# Tuning a nanobody against a DUF2795 protein

The target was a DUF2795 domain-containing protein from Eubacteriales, and the sequence used may be just one domain of it. The binding site spanned a valine-rich stretch of strand, neighboring helices and the short C-terminal tail.

Target sequence: MMTKPSYPAFFHNIHRALRDVEYPITKEALLELVKDRDVRVDWNVTVPLSTMIEPIPQESFSCAADFYCRYIASLGN

Starting nanobody: QVQLQESGGGLVQPGGSLRLSCAASGSSISNYKMGWYRQPPGKQREWVATINSNGFIQYADSVKGRFAISRDNAKNTVYLQMNDLKPEDTAVYYCNAESGGPFSWGQGTQVTVSS

Predicted starting complex, target first:
Amino acid sequence: MMTKPSYPAFFHNIHRALRDVEYPITKEALLELVKDRDVRVDWNVTVPLSTMIEPIPQESFSCAADFYCRYIASLGN
Amino acid sequence: QVQLQESGGGLVQPGGSLRLSCAASGSSISNYKMGWYRQPPGKQREWVATINSNGFIQYADSVKGRFAISRDNAKNTVYLQMNDLKPEDTAVYYCNAESGGPFSWGQGTQVTVSS
Repeated sequence: MMTKPSYPAFFHNIHRALRDVEYPITKEALLELVKDRDVRVDWNVTVPLSTMIEPIPQESFSCAADFYCRYIASLGN
Repeated sequence: QVQLQESGGGLVQPGGSLRLSCAASGSSISNYKMGWYRQPPGKQREWVATINSNGFIQYADSVKGRFAISRDNAKNTVYLQMNDLKPEDTAVYYCNAESGGPFSWGQGTQVTVSS
């Protein structure tokens, strides 16, 4: 039985944290841009944004959708 | 849906060690990013360590060199070896799993570091 609702703002918060990104961008430039940023990923849970980006194997991102696709892939495949 | 259960918490003296376990059921963790978070008394839950399915490991600065995360996919289990424990490490420790955004959480295990 689910005991608490899913956190509805998860991807919205990631999007907002990256709203000043101009694509295309290299992973290196993206990491420098966000090096001091945290993102709220669940009820009362924040993580450094770099922890989501560093594991992504691609060296550049052509658009926001490309970033999200690569992020999701880096989690398990 | 993956279900997570932490164990191995307890009371330990400063400088001591504990090994936390997170047993998963309902799904294999092979394709999940696994992590440990902690909630100190009166504070928000904070990130401690993550390990991706390919073995990439990251630590919060406050625990680097003292804590070690590992995974054993055959046992469907994630571990957190905690060495050189300090009073500020006192918290409820939560395991989590992620495979496409929103997190799945365990129930937590209490770690108390006190003389």

All structures and outcomes here were computed, so every statement about binding is a prediction, not a measurement. Residues are numbered sequentially along each chain, without an antibody numbering scheme.

In the starting model, the binder's framework and CDR3 covered target V41, V45 and V47. CDR2 ran from target T51 to G76, while binder K33 and E98 lay against target L75. Each trial was compared with the parent sequence, meaning the best design up to that point.

## Trial 1: Position 31

Changing N to Q at position 31 in CDR1 was expected to leave affinity about the same. Asparagine only grazed target L75, G76 and N77, and the longer glutamine likewise just brushed L75 and N77. The change was not kept.

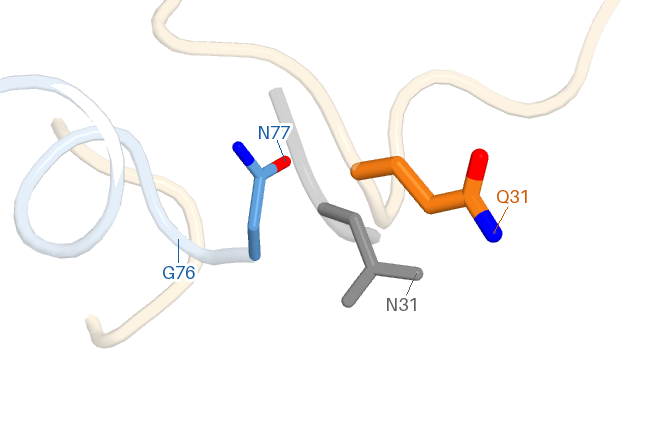
N to Q at position 31 near target G76 and N77, with the old side chain gray, the new one orange and target residues blue. Each close-up shows one of several predicted models, with close polar atoms joined by dashes; some don't hold up in repeat predictions, and the text doesn't count them.

## Trial 2: Position 98

The change from E to W at position 98 in CDR3 was expected to reduce affinity. Glutamate had hydrogen-bonded to target Y71 and rested against L75, whereas the variant could not be placed reliably. A bulky indole probably could not replace the carboxylate as a partner for the tyrosine hydroxyl. E98 stayed.

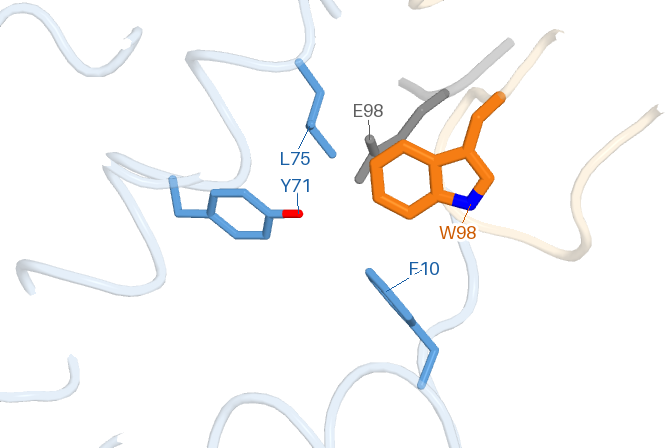
E to W at position 98, with target F10, Y71 and L75.

## Trial 3: Position 33

Replacing K with Q at position 33 in CDR1 was expected to enhance affinity. Glutamine kept lysine's contact with target L75 but gave up its hydrogen bond to the backbone of target T51. Elsewhere, binder R45 no longer sat close to the like-charged target K4. Less repulsion, or a neutral group beside the leucine, may have outweighed the lost bond. This variant became the parent sequence.

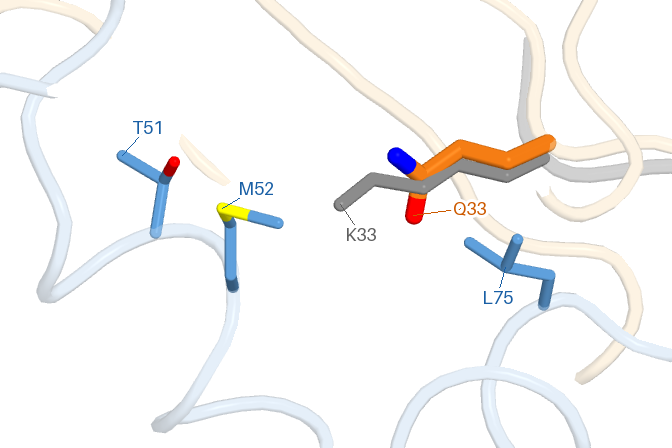
K to Q at position 33, with target T51, M52 and L75.

## Trial 4: Position 52

A large reduction in affinity was expected from N to V at position 52 in CDR2. Asparagine had hydrogen-bonded to the backbone of target S74, and with valine the model found no dependable binding arrangement. Valine's branched, nonpolar side chain cannot make that bond, which probably helped anchor the loop. N52 was retained.

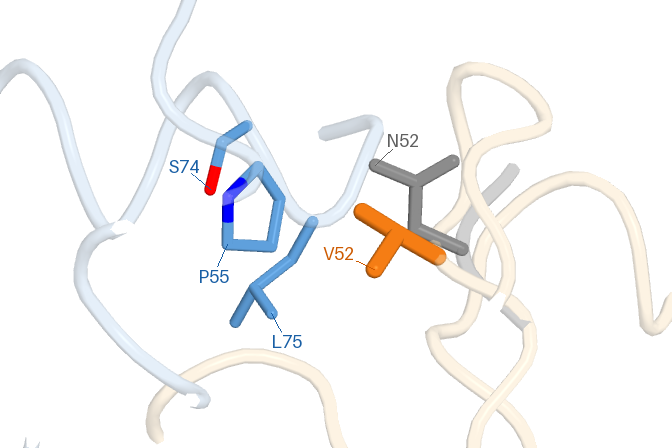
N to V at position 52, overlaid on the parent's pose, with target P55, S74 and L75.

## Trial 5: Position 53

Changing S to G at position 53 in CDR2 was expected to enhance affinity greatly. Serine had hydrogen-bonded to the backbone of target L75 and G76. Glycine bonded to L75 through its own backbone, and neighboring binder N52 gained contact with that leucine. Removing the side chain seemingly let the loop settle closer to the target. The variant became the parent sequence, carrying Q33 and G53.

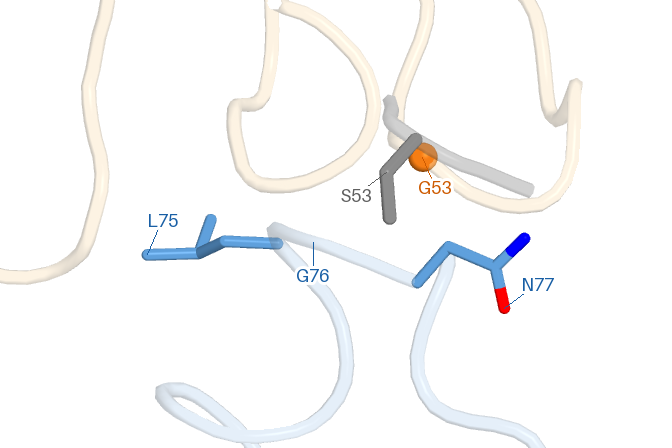
S to G at position 53, with target L75, G76 and N77.

## Trial 6: Positions 56 and 102

Together, F to L at position 56 in CDR2 and P to R at position 102 in CDR3 were expected to reduce affinity sharply. Phenylalanine had lain against target E54 and P55, and proline against target S6; the variant had no trustworthy pose. Losing an aromatic face or a loop-stiffening proline could each be costly, but their effects could not be separated. Both changes were dropped.

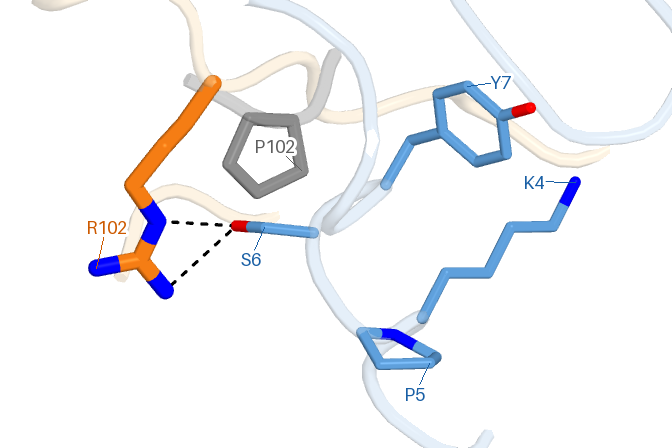
P to R at position 102, with target K4, P5, S6 and Y7.

## Trial 7: Position 53

With G to V at position 53, affinity was expected to fall steeply. Valine pressed against target G76 in place of glycine's backbone bond to L75, and the pose shifted. Binder Q33 lost its own backbone bond to target L75, and binder Q58 its bond to target T51. The added bulk probably pushed the loop away, and G53 stayed.

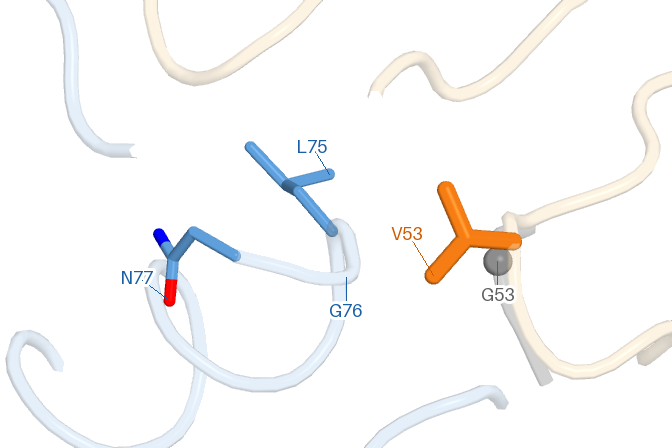
G to V at position 53, with target L75, G76 and N77.

## Trial 8: Position 58

Shortening Q to N at position 58 in CDR2 was expected to reduce affinity. Glutamine had touched target T51 and P55 and hydrogen-bonded to both E54 and the T51 backbone. Asparagine kept only the bond to E54, apparently lacking the reach for the rest. The change was rejected.

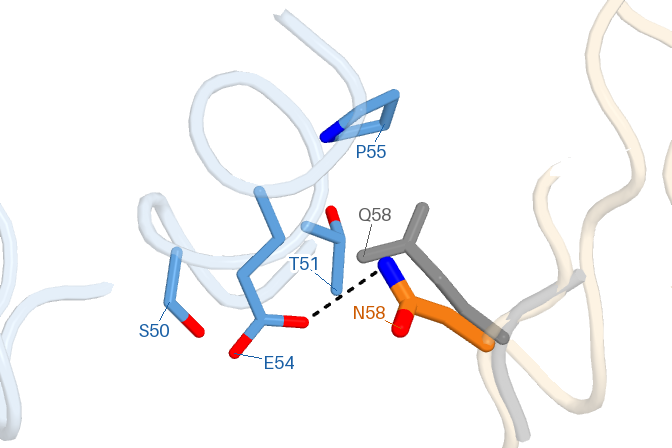
Q to N at position 58, with target S50, T51, E54 and P55.

## Trial 9: Position 100

Lower affinity was expected after changing G to I at position 100 in CDR3. Glycine had only skimmed target F11, I72 and L75. Isoleucine made nonpolar contact with target Y7 and I72, while binder N52 lost contact with target L75. The new packing may have come at a cost to the fit elsewhere, though the contacts did not settle the cause. G100 remained.

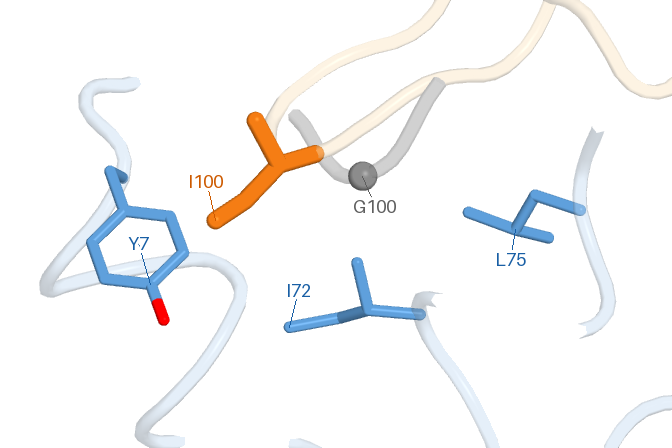
G to I at position 100, with target Y7, I72 and L75.

## Trial 10: Positions 33 and 100

Combining Q to K at position 33 with G to V at position 100 was expected to leave affinity essentially unchanged. Lysine preserved the interactions with target L75 and restored the bond to the T51 backbone. Valine met target I72 more fully than glycine had, and binder N52 traded target L75 for P55. The changes may have offset each other, or each may have mattered little here. Neither was carried forward.

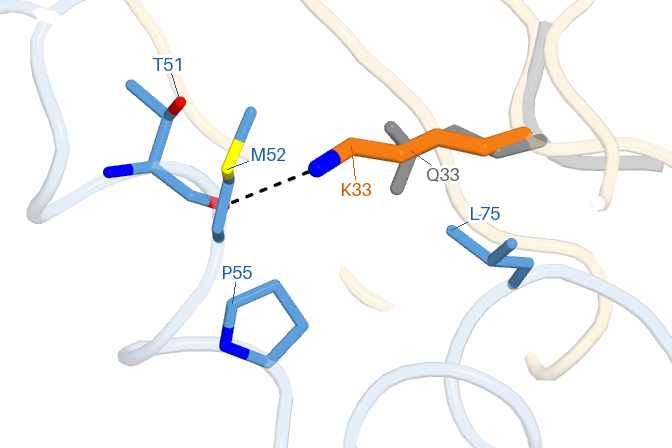
Q to K at position 33, with target T51, M52, P55 and L75.

## Trial 11: Position 31

On the current parent sequence, N to Q at position 31 was expected to make little difference to affinity. Either amide made only glancing contact with target G76 and N77, so the extra length found no new partner. N31 stayed.

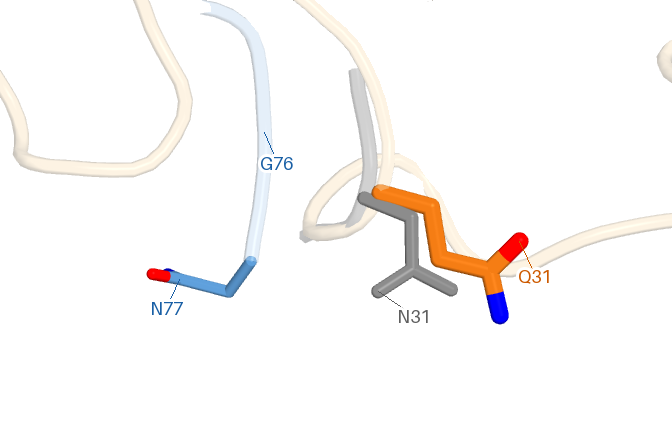
N to Q at position 31, with target G76 and N77.

## Trial 12: Position 52

Changing N to D at position 52 was expected to reduce affinity severely. Asparagine had bonded to the backbone of target S74 and touched L75, but the variant could not be positioned with confidence. Aspartate has nearly the same shape, yet is charged and lacks the amide hydrogen-bond donor. Valine also lacked a donor, suggesting that this spot needed one to meet a backbone carbonyl. The change was discarded.

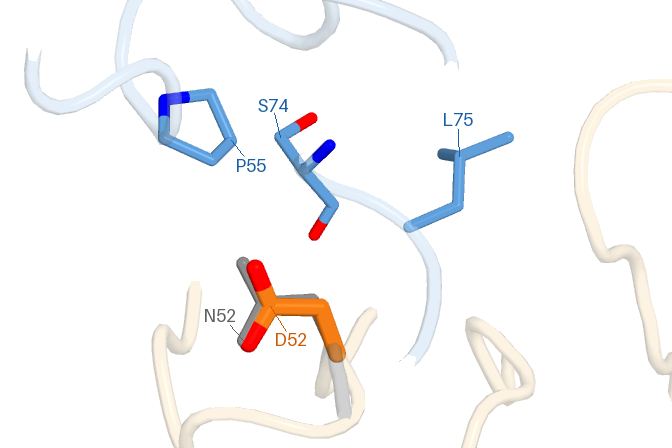
N to D at position 52, overlaid on the parent's pose, with target P55, S74 and L75.

## Trial 13: Positions 54 and 56

The pairing of N to Q at position 54 and F to Y at position 56, both in CDR2, was expected to enhance affinity. Asparagine had merely brushed target G76 and N77, whereas the longer glutamine hydrogen-bonded to the G76 backbone. Tyrosine kept an aromatic ring against target E54 and P55, as phenylalanine had. The new bond was a plausible contributor, but neither change was tested alone. Both joined Q33 and G53 in the new parent sequence.

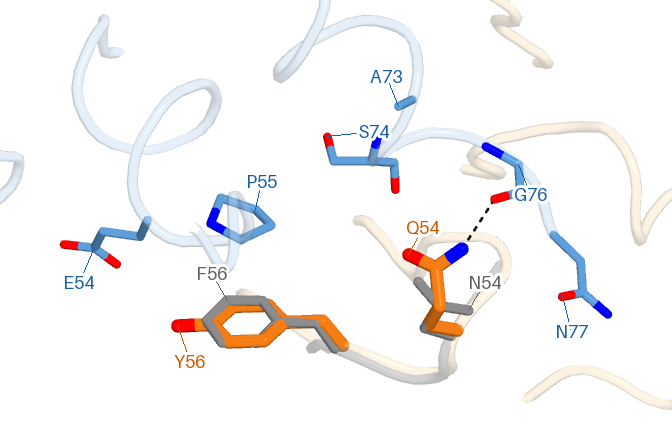
N to Q at position 54 and F to Y at position 56, with target E54, P55, A73, S74, G76 and N77.

## Trial 14: Position 53

Affinity was expected to drop greatly with G to N at position 53. Asparagine touched target G76 and bonded to its backbone, replacing glycine's bond to L75. Meanwhile, binder S30 lost its backbone bond to target N77, binder N52 its contact with L75, and binder Q54 its bond to G76. One well-paired side chain apparently could not repay the disruption around it, so G53 was kept.

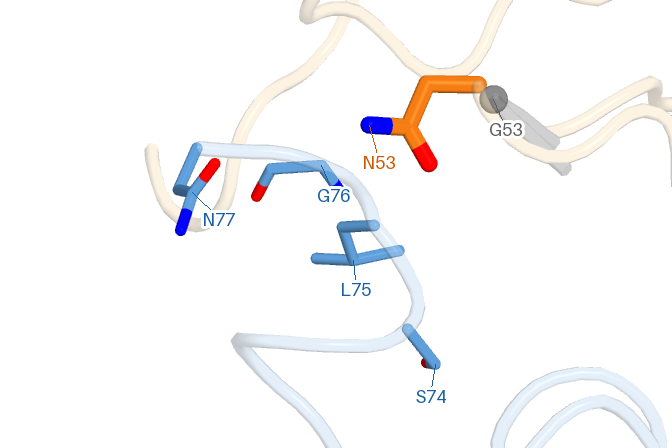
G to N at position 53, with target S74, L75, G76 and N77.

## Trial 15: Position 31

No appreciable shift in affinity was expected from N to Q at position 31 in this background. Both residues remained at the fringe of target G76 and N77, and the parent sequence was kept.

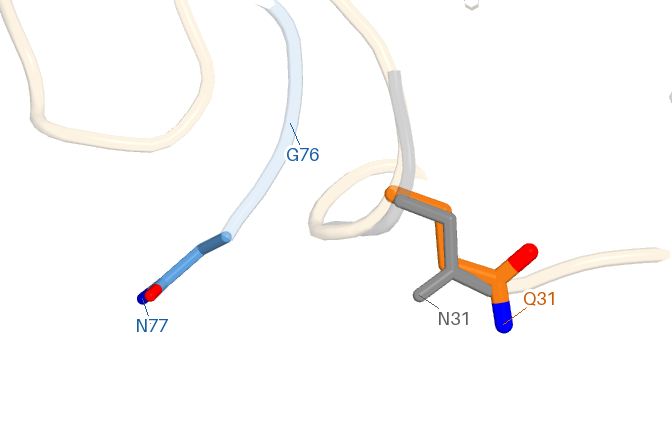
N to Q at position 31, with target G76 and N77.

## Trial 16: Position 58

Replacing Q with K at position 58 was expected to reduce affinity substantially. Lysine lay against target E54 and formed a salt bridge with it, but abandoned glutamine's bond to the T51 backbone and its contacts with T51 and P55. Binder S30, N52 and Q54 also lost interactions with target L75 to N77. As with asparagine here, engaging E54 seemed a poor substitute for holding T51 and P55. Q58 stayed.

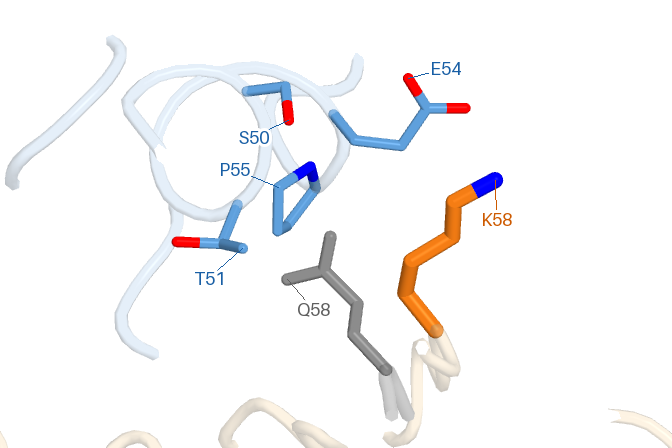
Q to K at position 58, with target S50, T51, E54 and P55.

## Trial 17: Position 53

The change from G to A at position 53 was expected to reduce affinity greatly. Alanine touched target G76, and the backbone bond to L75 disappeared, along with the same interactions of binder S30, N52 and Q54 lost in trial 14. Even a methyl group seemed too large, or the loop may have needed a backbone shape that only glycine readily adopts. Glycine was retained.

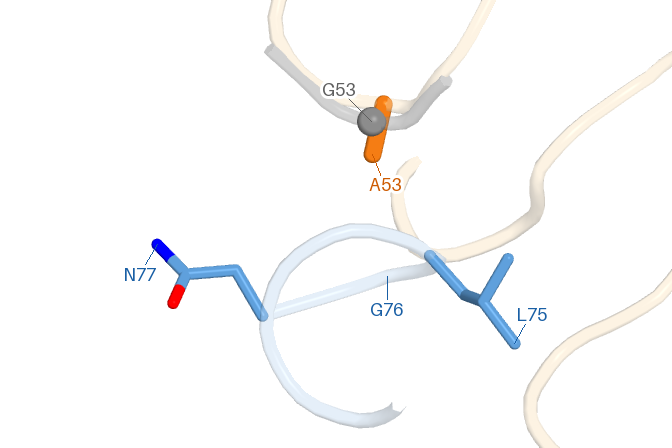
G to A at position 53, with target L75, G76 and N77.

## Trial 18: Position 56

Enlarging Y to W at position 56 was expected to reduce affinity. Tryptophan covered target E54 and P55 as tyrosine had, but binder Q58 lost its bond to the target T51 backbone. The wider ring may have nudged that neighbor out of place. The change was not adopted.

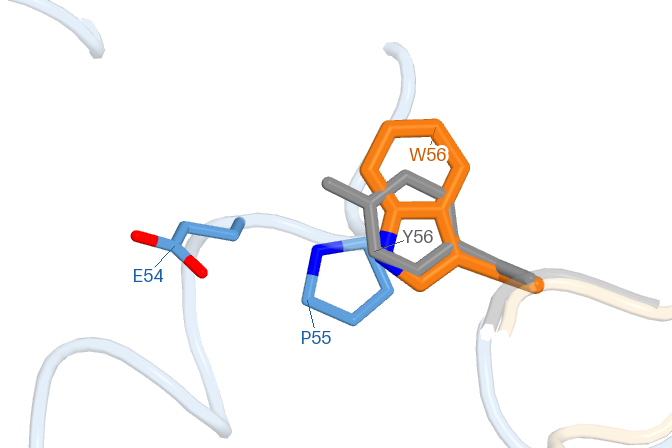
Y to W at position 56, with target E54 and P55.

## Trial 19: Position 32

Changing Y to F at position 32 in CDR1 was expected to have little effect on affinity. Both rings made only marginal contact with target L75 and G76, so the hydroxyl appeared to contribute little. The parent sequence stood.

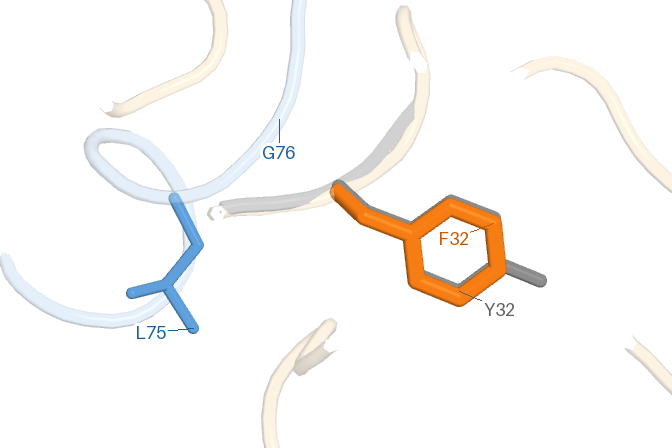
Y to F at position 32, with target L75 and G76.

## What the predictions favor

The best design came from trial 13. It carried K to Q at position 33, S to G at position 53, N to Q at position 54 and F to Y at position 56. Its interface was modeled with confidence, and its expected affinity was far greater than that of the starting nanobody.

Final nanobody: QVQLQESGGGLVQPGGSLRLSCAASGSSISNYQMGWYRQPPGKQREWVATINGQGYIQYADSVKGRFAISRDNAKNTVYLQMNDLKPEDTAVYYCNAESGGPFSWGQGTQVTVSS

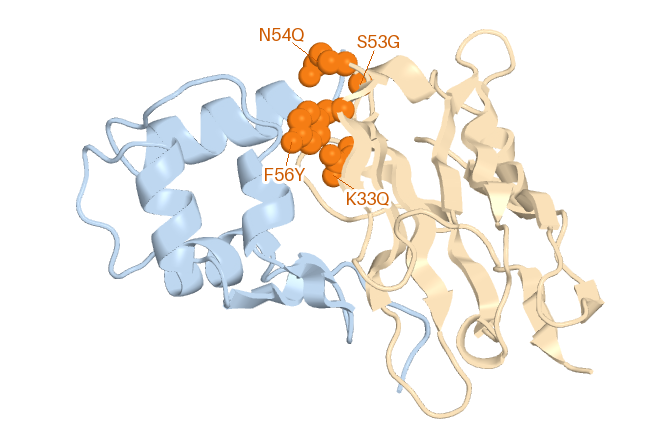
The final complex, with the target pale blue, the binder pale orange and side chains that differ from the start shown as orange spheres.

Above all, the predictions favored a close fit to the target's backbone from S74 to N77. The binder needed glycine at position 53 and an amide at position 52, with Q54 and the backbones of S30 and Q33 completing the hydrogen bonding. Glutamine was preferred to lysine at position 33 when that change was made alone.

Nearby, they favored glutamine at binder position 58 to span target T51 and P55, a single aromatic ring at position 56 over target E54 and P55, and glutamate at position 98 facing target Y71. Binder Y37, R45, F103 and W105 covered the target's strand valines, and W47 met target T51, although none of these was varied. Positions 31 and 32 tolerated the conservative changes tried.

The predictions argued against every side chain tried at position 53, valine or aspartate at 52, asparagine or lysine at 58, tryptophan at 56 or 98, and isoleucine at 100. A new contact, even a salt bridge, was not favored when it came at the expense of the surrounding bonds to the target's backbone.